Designing an antibody Fv against dynein light chain

The target, dynein light chain: MAASRKAIHYYPLIRHADLCEETKHECVEIIVASCEKFPSNHEAAAKQIKETLDKRCGPSWHCVVGETFALEISYETKNIIYMFLNSNLGVCAWKCS

The starting Fv: VH: QVQLVQSGAEVKKPGSSVKVSCKASGYKFKNNIIHWVRQAPGQGLEWMGEIILMFRSPDYNQRFKGRVTITADESTSTAYMELSSLRSEDTAVYYCARQEFQTLIGFDIWGQGTLVTVSS VL: DIVMTQTPLSLSVTPGQPASISCRSSQSPLETRYMLLPHWYLQKPGQSPQLLIYEDSKRFSGVPDRFSGSGSGTDFTLKISRVEAEDVGVYYCMQQSENSYTFGQGTKLEIK

The two are predicted to dock like this:
């Protein structure tokens, strides 16, 4: 799709989500908006995602943004999302309290 | 490189269960998503489910409605697919296939397949 | 559930001639913003499937450049510019979405 190649707009794919539908929708919106705002600064994107999720969905969220990473985490059931943006940028957000 | 080696062929009676293994080698086991795909004789490919090893989280094709259980054993780098309440229609070759956890390249490594025959 | 419909289901081609296989997804981009562009697999006789094309148009490592993918909206195409004997087999498109992976029904390619 040549007409849909976007310089700053990410095309999301949820790879795994264990969340209620309302929270899933909010997570996707927050993740996309944050990564679009900081396309070259993954740390800033991760910080904004975490902070926005804490405000809107209750603490304590954690977030990693990158093209490659490994994780060993504990998280509350029904409080994790892993998604890709533009087929290559991975974002994982989870709640642990 | 990652290789996927599956357990041998099985003959089963209707109503029983089968558990097929898929042993991974080469890459770190947790960096994989293991998919299960079956193919009835003369038919196309049918996705059955996956397990995301990083999260130890299985997902299933709803067509199988609780008959499929996908698990993994990290100590042996082996994924398992168990299909219960077998019917003659479940006669098929069962494949495991790998997708990297952090890519969307698709199923780039496949096991050799395991023939399961369900007959009375 | 997404349905992937392939046409034709069978194709017989003279060596050296082009071939084209179509795949249509049952869901529009407007309804499935979280849907990947499809992948293409080849299953040669007696073998496990192998990945050819991912994300509509990207060739997997080792795949000859005579294979190409393209598409827009819900319609996707795999083309082989010059069919060779080793291209015989069944071609499958696959759609990946959040909770499911769906194969087309397959297109059998034979040599005339």
């Amino acid at each position: 799709m040549a007409a849909s190649r976007k310089a700053i707009h990410y095309y999301p794919l949820i790879r795994h989500a264990d969340l209620c539908e309302e929270t899933k929708h909010e997570c996707v919106e927050i993740i996309v908006a944050s990564c679009e705002k900081f396309p070259s600064n993954h740390e800033a994107a991760a910080k904004q995602i975490k902070e926005t999720l804490d405000k809107r969905c209750g603490p304590s969220w954690h977030c990693v943004v990158g093209e490659t990473f490994a994780l060993e985490i504990s998280y509350e059931t029904k409080n994790i999302i892993y998604m890709f943006l533009n087929s290559n940028l991975g974002v994982c957000a989870w709640k642990c309290s | 490189q990652v290789q996927l080696v599956q357990s041998g062929a099985e003959v089963k009676k209707p109503g029983s269960s089968v558990k097929v293994s898929c042993k991974a080698s080469g890459y770190k086991f947790k960096n994989n998503i293991i998919h299960w795909v079956r193919q009835a004789p003369g038919q196309g490919l049918e996705w059955m489910g996956e397990i995301i090893l990083m999260f130890r989280s299985p997902d299933y094709n709803q067509r199988f409605k609780g008959r499929v259980t996908i698990t993994a054993d990290e100590s042996t780098s082996t994924a398992y697919m168990e299909l219960s309440s077998l019917r003659s229609e479940d006669t098929a070759v069962y494949y495991c296939a790998r997708q990297e956890f952090q890519t969307l390249i698709g199923f780039d490594i496949w096991g050799q397949g395991t023939l399961v025959t369900v007959s009375s | 559930d997404i349905v992937m419909t392939q046409t034709p289901l069978s194709l017989s081609v003279t060596p050296g001639q082009p071939a084209s296989i179509s795949c249509r997804s049952s869901q529009s981009p407007l309804e499935t913003r979280y849907m990947l562009l499809p992948h293409w697999y080849l299953q040669k006789p007696g073998q496990s499937p192998q990945l050819l094309i991912y994300e509509d148009s990207k060739r997997f490592s080792g795949v000859p450049d005579r294979f190409s993918g393209s598409g827009s909206g819900t319609d996707f195409t795999l083309k082989i510019s010059r069919v060779e004997a080793e291209d015989v087999g069944v071609y499958y498109c696959m759609q990946q979405s959040e909770n499911s992976y769906t194969f087309g029904q397959g297109t059998k390619l034979e040599i005339k």

HC and LC mark the antibody's heavy and light chains, each numbered sequentially, and residues with neither label are the target's. The site centres on the strand from Pro12 to His16, together with strand residues Ile80, Tyr82 and Phe84, nearby loops and a helix bearing Lys24. All structures and binding effects here, however plausible, are computed rather than measured. Each candidate is built on and compared with the current lead, initially the starting Fv, and its replacements are dropped unless noted.

1. The first candidate combines HC Gln102Leu, LC Thr32Leu and LC Tyr34Met. The glutamine hydrogen-bonds to Thr68 and the Phe69 backbone, the threonine grazes Tyr11, and the tyrosine rests on Pro12, Leu13 and Val28. The predicted effect on binding is unfavorable. No reliable pose emerges; losing the glutamine's hydrogen bonds is one possible cause.

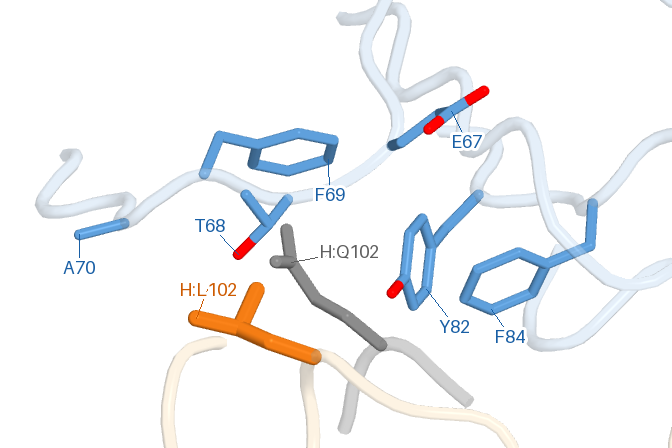
HC Gln102Leu near Thr68 and Phe69, with the old side chain gray, the new one orange and target residues blue. Here and below, any dashes link polar atoms that lie close in one sampled model; only those that persist from model to model count as bonds in the text.

2. HC Ser57Phe replaces a hydrogen-bond partner of His16, and LC Arg33His a residue skimming Tyr11 and Pro12. This pair tends to leave modelled binding alone. The phenylalanine meets His16, Tyr75 and Ile80, and the histidine Pro12. However, HC Phe55 loses His16 and Ile80, so one ring probably just takes over from another.

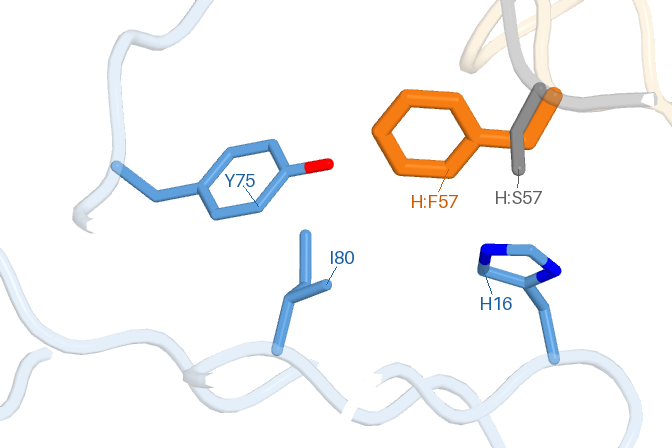
HC Ser57Phe with His16, Tyr75 and Ile80.

3. Next come HC His35Glu, HC Phe55Trp and LC Tyr34Gly. The histidine brushes Arg15, the phenylalanine lies against His16, Ile80, Tyr82 and Cys92, and the tyrosine covers Pro12, Leu13 and Val28. Incorporating them is expected to change affinity little. The pose shifts, tryptophan fills much the same patch, glycine bonds backbone to backbone with Pro12, and glutamate finds no steady partner. Gains and losses may cancel.

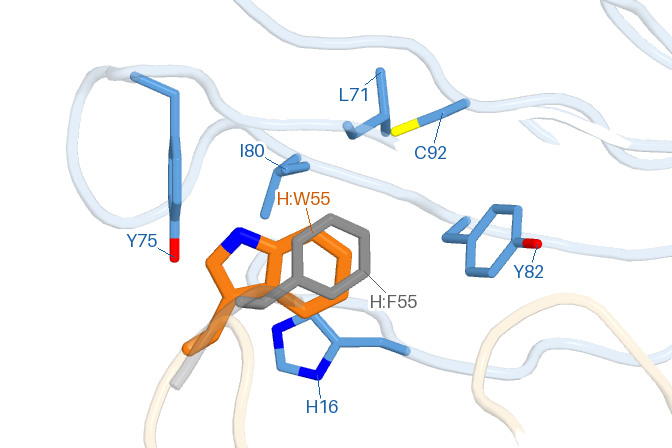
HC Phe55Trp among His16, Tyr75, Ile80 and Tyr82.

4. HC Phe55Leu and HC Ser57Arg replace the ring and the hydroxyl that both meet His16. If the binder takes on both, its predicted engagement is impaired. Leucine keeps only Ile80, while arginine leans on His16 without the hydrogen bond. This largely aromatic patch probably prefers a broad ring.

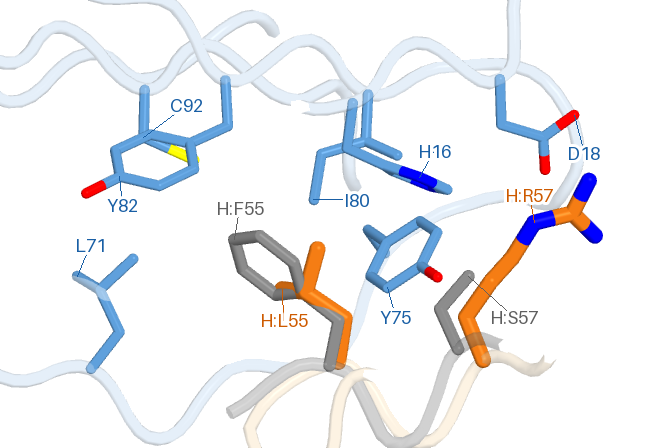
HC Phe55Leu and HC Ser57Arg near His16, Ile80 and Tyr82.

5. HC His35Gln and HC Glu50Val change a glancing contact and a salt bridge, respectively, with Arg15. The computed effect on binding is about neutral. Neither new residue holds the target, but the HC Thr103 backbone now hydrogen-bonds to Arg15, perhaps compensating.

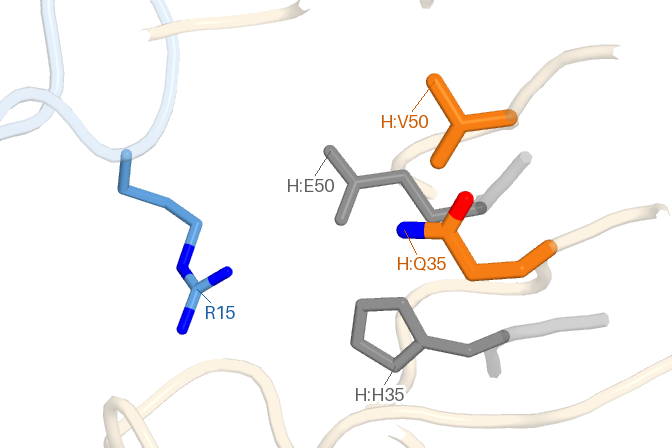
HC Glu50Val and HC His35Gln around Arg15.

6. LC Glu55His replaces a hydrogen-bond partner of Ser87, and LC Glu98Trp a residue that rests on Ile14 and pairs with Lys24. Together they worsen predicted binding sharply. The complex cannot be placed with confidence, but exchanging the acid beside Lys24 for a bulky ring could be costly, as could the change near Ser87.

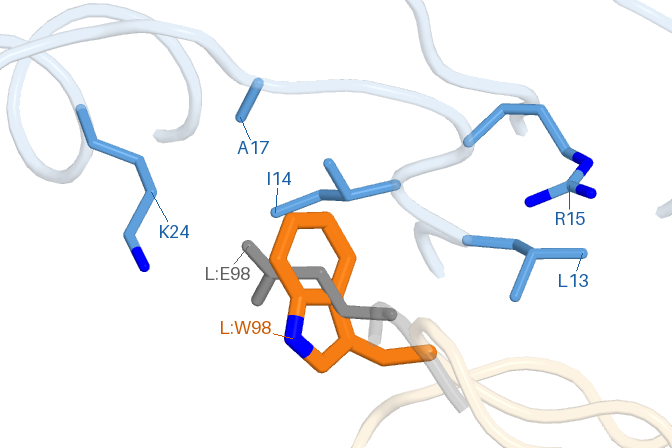
LC Glu98Trp with Ile14 and Lys24.

7. LC Arg33Gly, LC Met35Leu and LC Ser97Ala alter residues with only faint contacts along Tyr11, Pro12 and Leu13. Incorporating them is predicted to boost affinity, and this becomes the current lead. The leucine nestles against Tyr11, Leu13, Asn86 and Ser87 and shares a backbone hydrogen bond with Pro12, while glycine and alanine touch little or nothing. Glycine's flexibility may let the loop settle, though no replacement is tested alone.

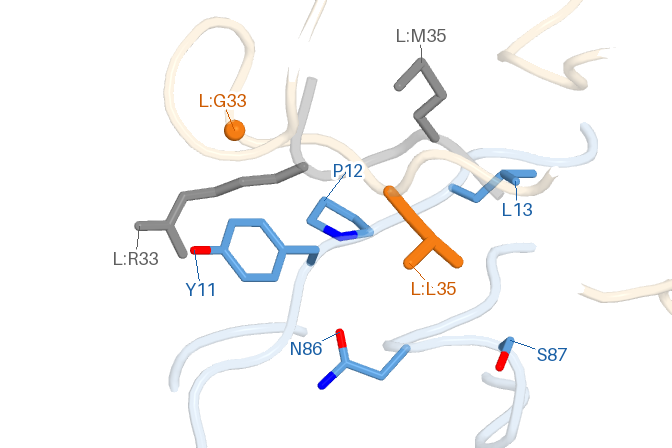
LC Met35Leu and LC Arg33Gly near Tyr11, Pro12 and Leu13, with the old binder laid onto the new pose.

8. LC Tyr34Asn removes a ring now lying on Pro12 and Ile14, and LC Tyr101Glu replaces a hydrogen-bond partner of Arg15. With both, modelled engagement is preserved. Asparagine only grazes Ile14, while the new glutamate and HC Glu50 form salt bridges with Arg15. Charge pairing plausibly offsets lost packing.

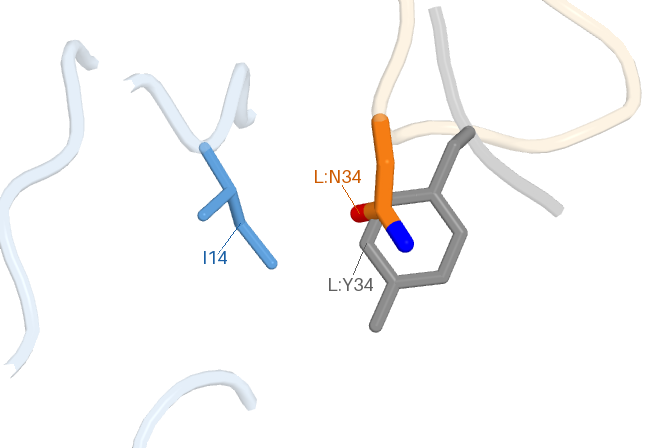
LC Tyr34Asn beside Ile14, with the old binder laid onto the new pose.

9. HC Phe101Gln takes a ring off Tyr82, and LC Glu55Tyr enlarges a residue now just reaching Ser87. The predicted effect on binding is strongly unfavorable. Without a dependable pose, lost aromatic packing and crowding near Ser87 both remain possible explanations.

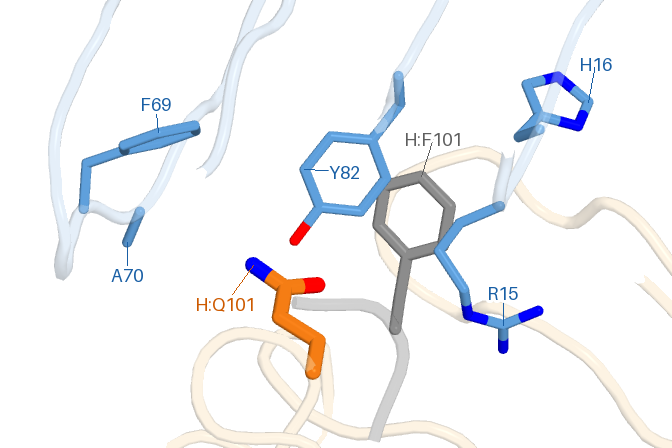
HC Phe101Gln with Arg15, His16 and Tyr82.

10. Consider HC Leu104Phe, where leucine sits on Phe84 and Ser87, with LC Gly33Val, where glycine skims Tyr11 and Pro12. The pair tends to worsen computed binding. Phenylalanine adds Leu13 and valine meets Tyr11, but the pose moves, taking LC Pro29 off Tyr11 and LC Tyr34 off Pro12. Extra bulk at either site may dislodge that loop.

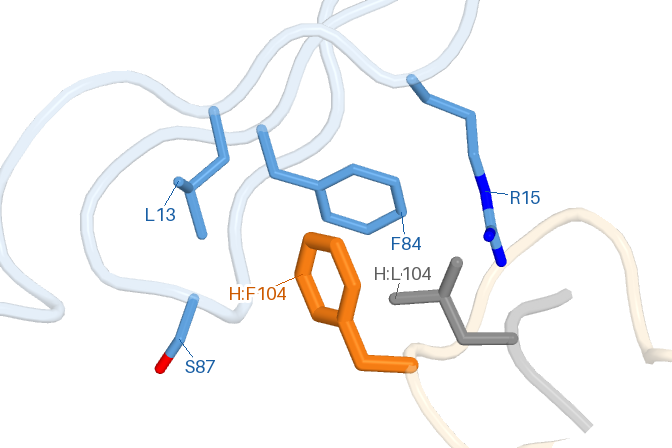
HC Leu104Phe with Leu13, Phe84 and Ser87.

11. This candidate carries HC Pro58Ala, HC Glu100Tyr and LC Leu35Met. The proline has no steady contact, the glutamate brushes Arg15, and the leucine spans Tyr11, Leu13, Asn86 and Ser87. Incorporating them leaves predicted affinity about the same. Alanine and tyrosine make no lasting contact, and methionine reproduces leucine's, suggesting that candidate 7's gain does not require leucine itself.

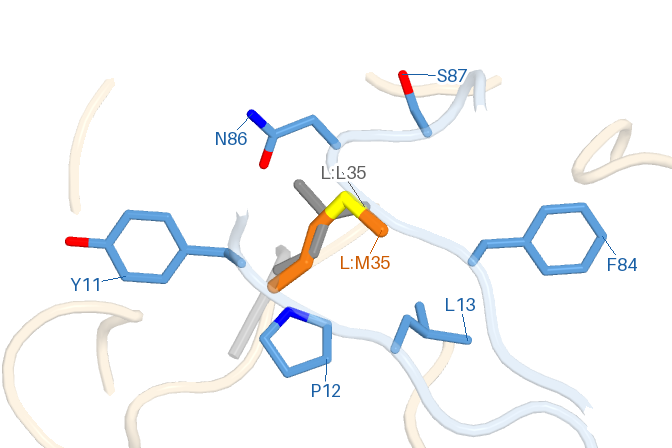
LC Leu35Met among Tyr11, Leu13, Asn86 and Ser87.

12. LC Leu35Met recurs on that same patch, now with HC Gln102His, whose glutamine lightly touches Phe69, Ala70, Tyr82 and Phe84. If the binder takes on both, its engagement is expected to hold steady. Histidine rests on Ala70 and hydrogen-bonds to Tyr82, while methionine adds packing with Pro12 and Phe84. The contacts do not explain why no gain follows.

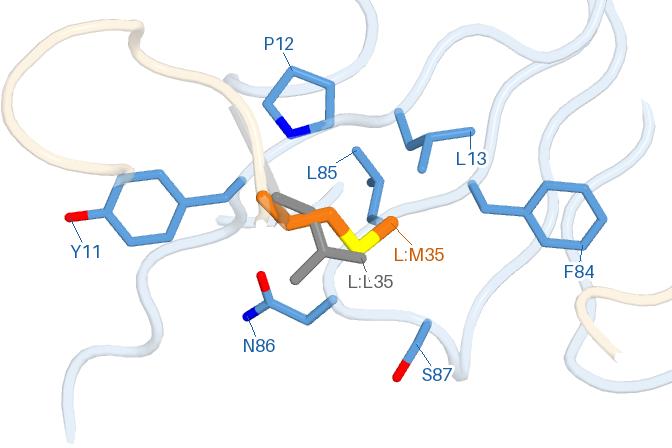
LC Leu35Met with Pro12, Leu13 and Phe84.

13. HC Ile33Leu reshapes a side chain lying against Arg15, and HC Met54Asp replaces one grazing Leu71. The computed effect on binding is severely unfavorable, and no trustworthy pose results. A charge beside hydrophobic Leu71 may be expensive to desolvate, although altered packing at Arg15 could also contribute.

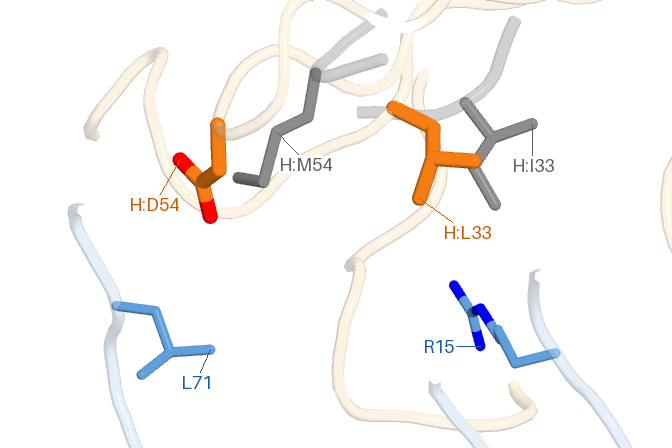
HC Met54Asp and HC Ile33Leu with Leu71 and Arg15.

14. Consider HC Lys28Thr, at a position without steady target contact, and LC Pro29Thr, where proline rests on Tyr11. They improve predicted binding, and both enter the current lead. LC Thr29 keeps Tyr11, HC Thr28 stays unengaged, and some packing with Ile14 and Ser87 disappears elsewhere. These contacts do not account for the gain.

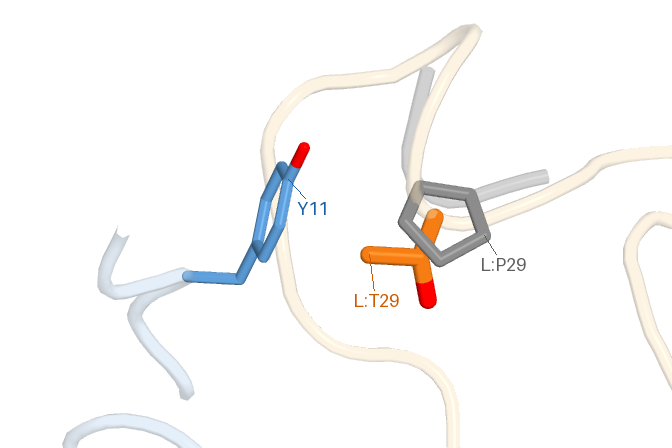
LC Pro29Thr beside Tyr11.

15. HC Ser57Ala trims a residue now only brushing His16, and LC Gly33Thr replaces the glycine skimming Tyr11 and Pro12. Incorporating them is predicted to reduce affinity greatly. Alanine still brushes His16 and threonine presses on Pro12, but the pose shifts, and HC Phe101 and HC Thr103 lose contacts with Arg15. As with valine, a beta-branched side chain may distort the loop at LC position 33.

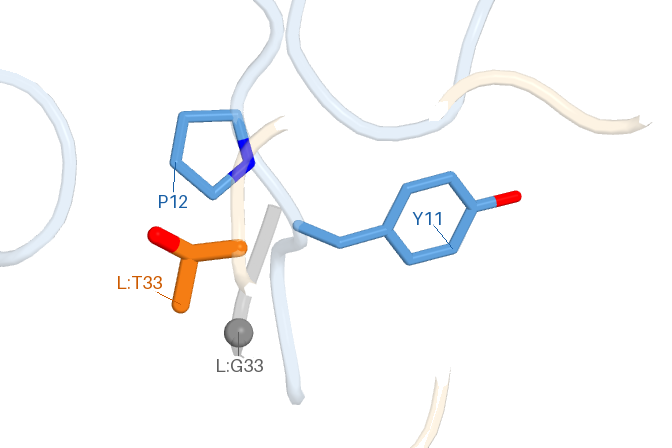
LC Gly33Thr with Tyr11 and Pro12.

16. LC Leu30Glu and LC Gln96Glu introduce acids where leucine grazes Tyr11 and glutamine lies on Leu13. If the binder takes on both, its modelled engagement is enhanced, so they join the current lead. LC Glu30 stays peripheral, LC Glu96 forms a salt bridge with Arg15, and HC Phe101 gains His16. The new charge pair is the likelier cause, though it is not isolated.

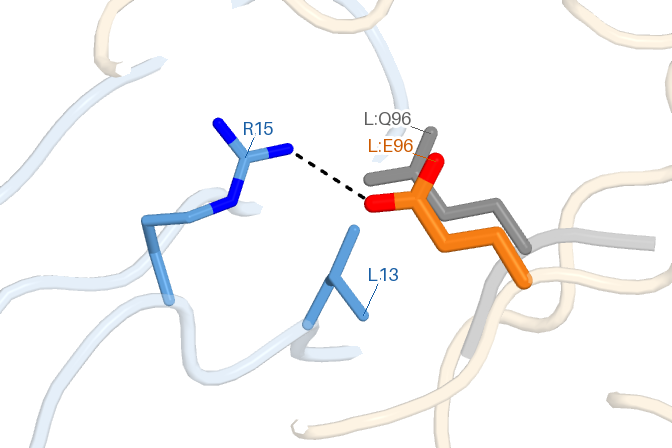
LC Gln96Glu with Leu13 and Arg15.

17. HC Ile34Phe changes a residue with no steady target contact, and LC Leu35Met one covering Tyr11, Leu13 and Asn86. The predicted effect on binding is essentially nil. Methionine keeps the Pro12 backbone bond and adds packing on Pro12 and Phe84, again appearing interchangeable with leucine.

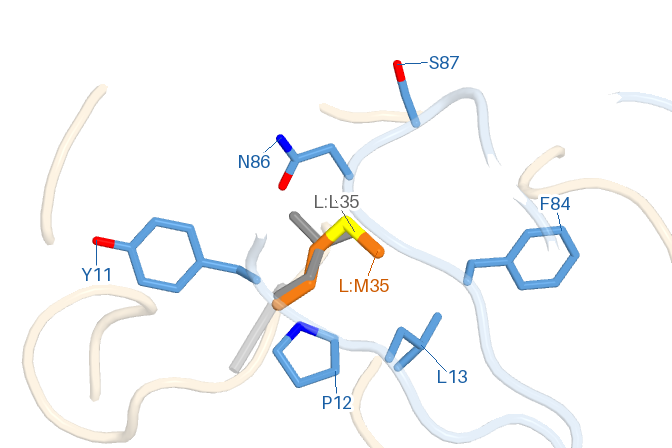
LC Leu35Met near Tyr11, Pro12, Leu13 and Phe84.

18. Consider HC Phe55Ser, LC Leu37Tyr and LC Glu55His. The phenylalanine covers His16, Tyr75 and Ile80, while the leucine and glutamate just reach Leu13 and Ser87, respectively. The set worsens computed binding greatly. In a shifted pose, serine hydrogen-bonds to His16, histidine bonds to Ser87, and tyrosine grazes Ser87. These polar contacts probably cannot repay the lost aromatic packing.

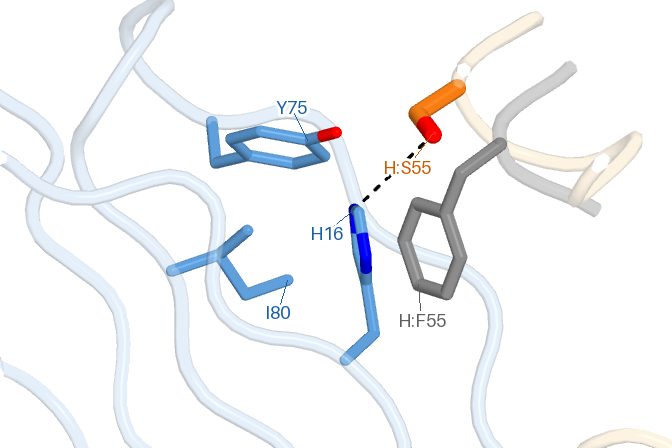
HC Phe55Ser with His16, Tyr75 and Ile80.

The best design overall is candidate 16: VH: QVQLVQSGAEVKKPGSSVKVSCKASGYTFKNNIIHWVRQAPGQGLEWMGEIILMFRSPDYNQRFKGRVTITADESTSTAYMELSSLRSEDTAVYYCARQEFQTLIGFDIWGQGTLVTVSS VL: DIVMTQTPLSLSVTPGQPASISCRSSQSTEETGYLLLPHWYLQKPGQSPQLLIYEDSKRFSGVPDRFSGSGSGTDFTLKISRVEAEDVGVYYCMQEAENSYTFGQGTKLEIK

It carries HC Lys28Thr and the LC replacements Pro29Thr, Leu30Glu, Arg33Gly, Met35Leu, Gln96Glu and Ser97Ala. It is predicted to bind far better than the start, with a confidently modelled interface.

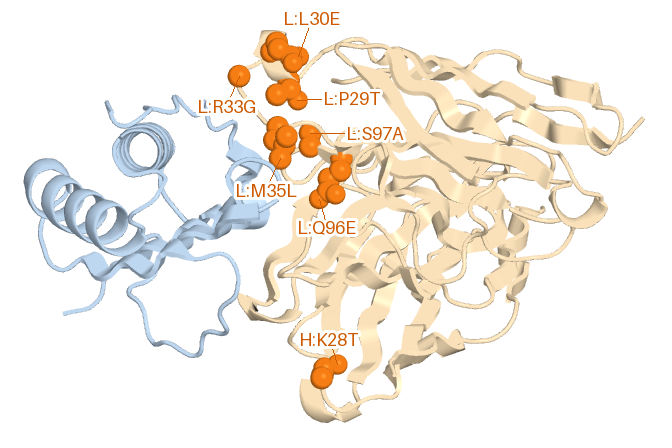
The final complex, with the target pale blue, the binder pale orange and side chains that differ from the start as orange spheres.

The predictions favor a binder that surrounds Arg15, using an acid at LC 96, packing from HC Ile33 and HC Phe101, and backbone hydrogen bonds from HC 100, HC 101 and HC 103. They favor aromatic rings at HC 55, against His16, Tyr75 and Ile80, and at HC 101, against Tyr82. Leucine suits HC 104 beside Phe84, and either leucine or methionine suits LC 35 beside Tyr11 and Leu13, with glycine at LC 33. Salt bridges from HC Lys30 to Glu72 and from LC Glu98 to Lys24 complete the interface.

They disfavor shrinking HC Phe55, beta-branching at LC 33, aspartate at HC 54, and rings in place of LC Glu55 or LC Glu98. Because every candidate combines replacements, each preference remains an inference. Added contacts alone are a poor guide, since they often come at the expense of neighbouring ones.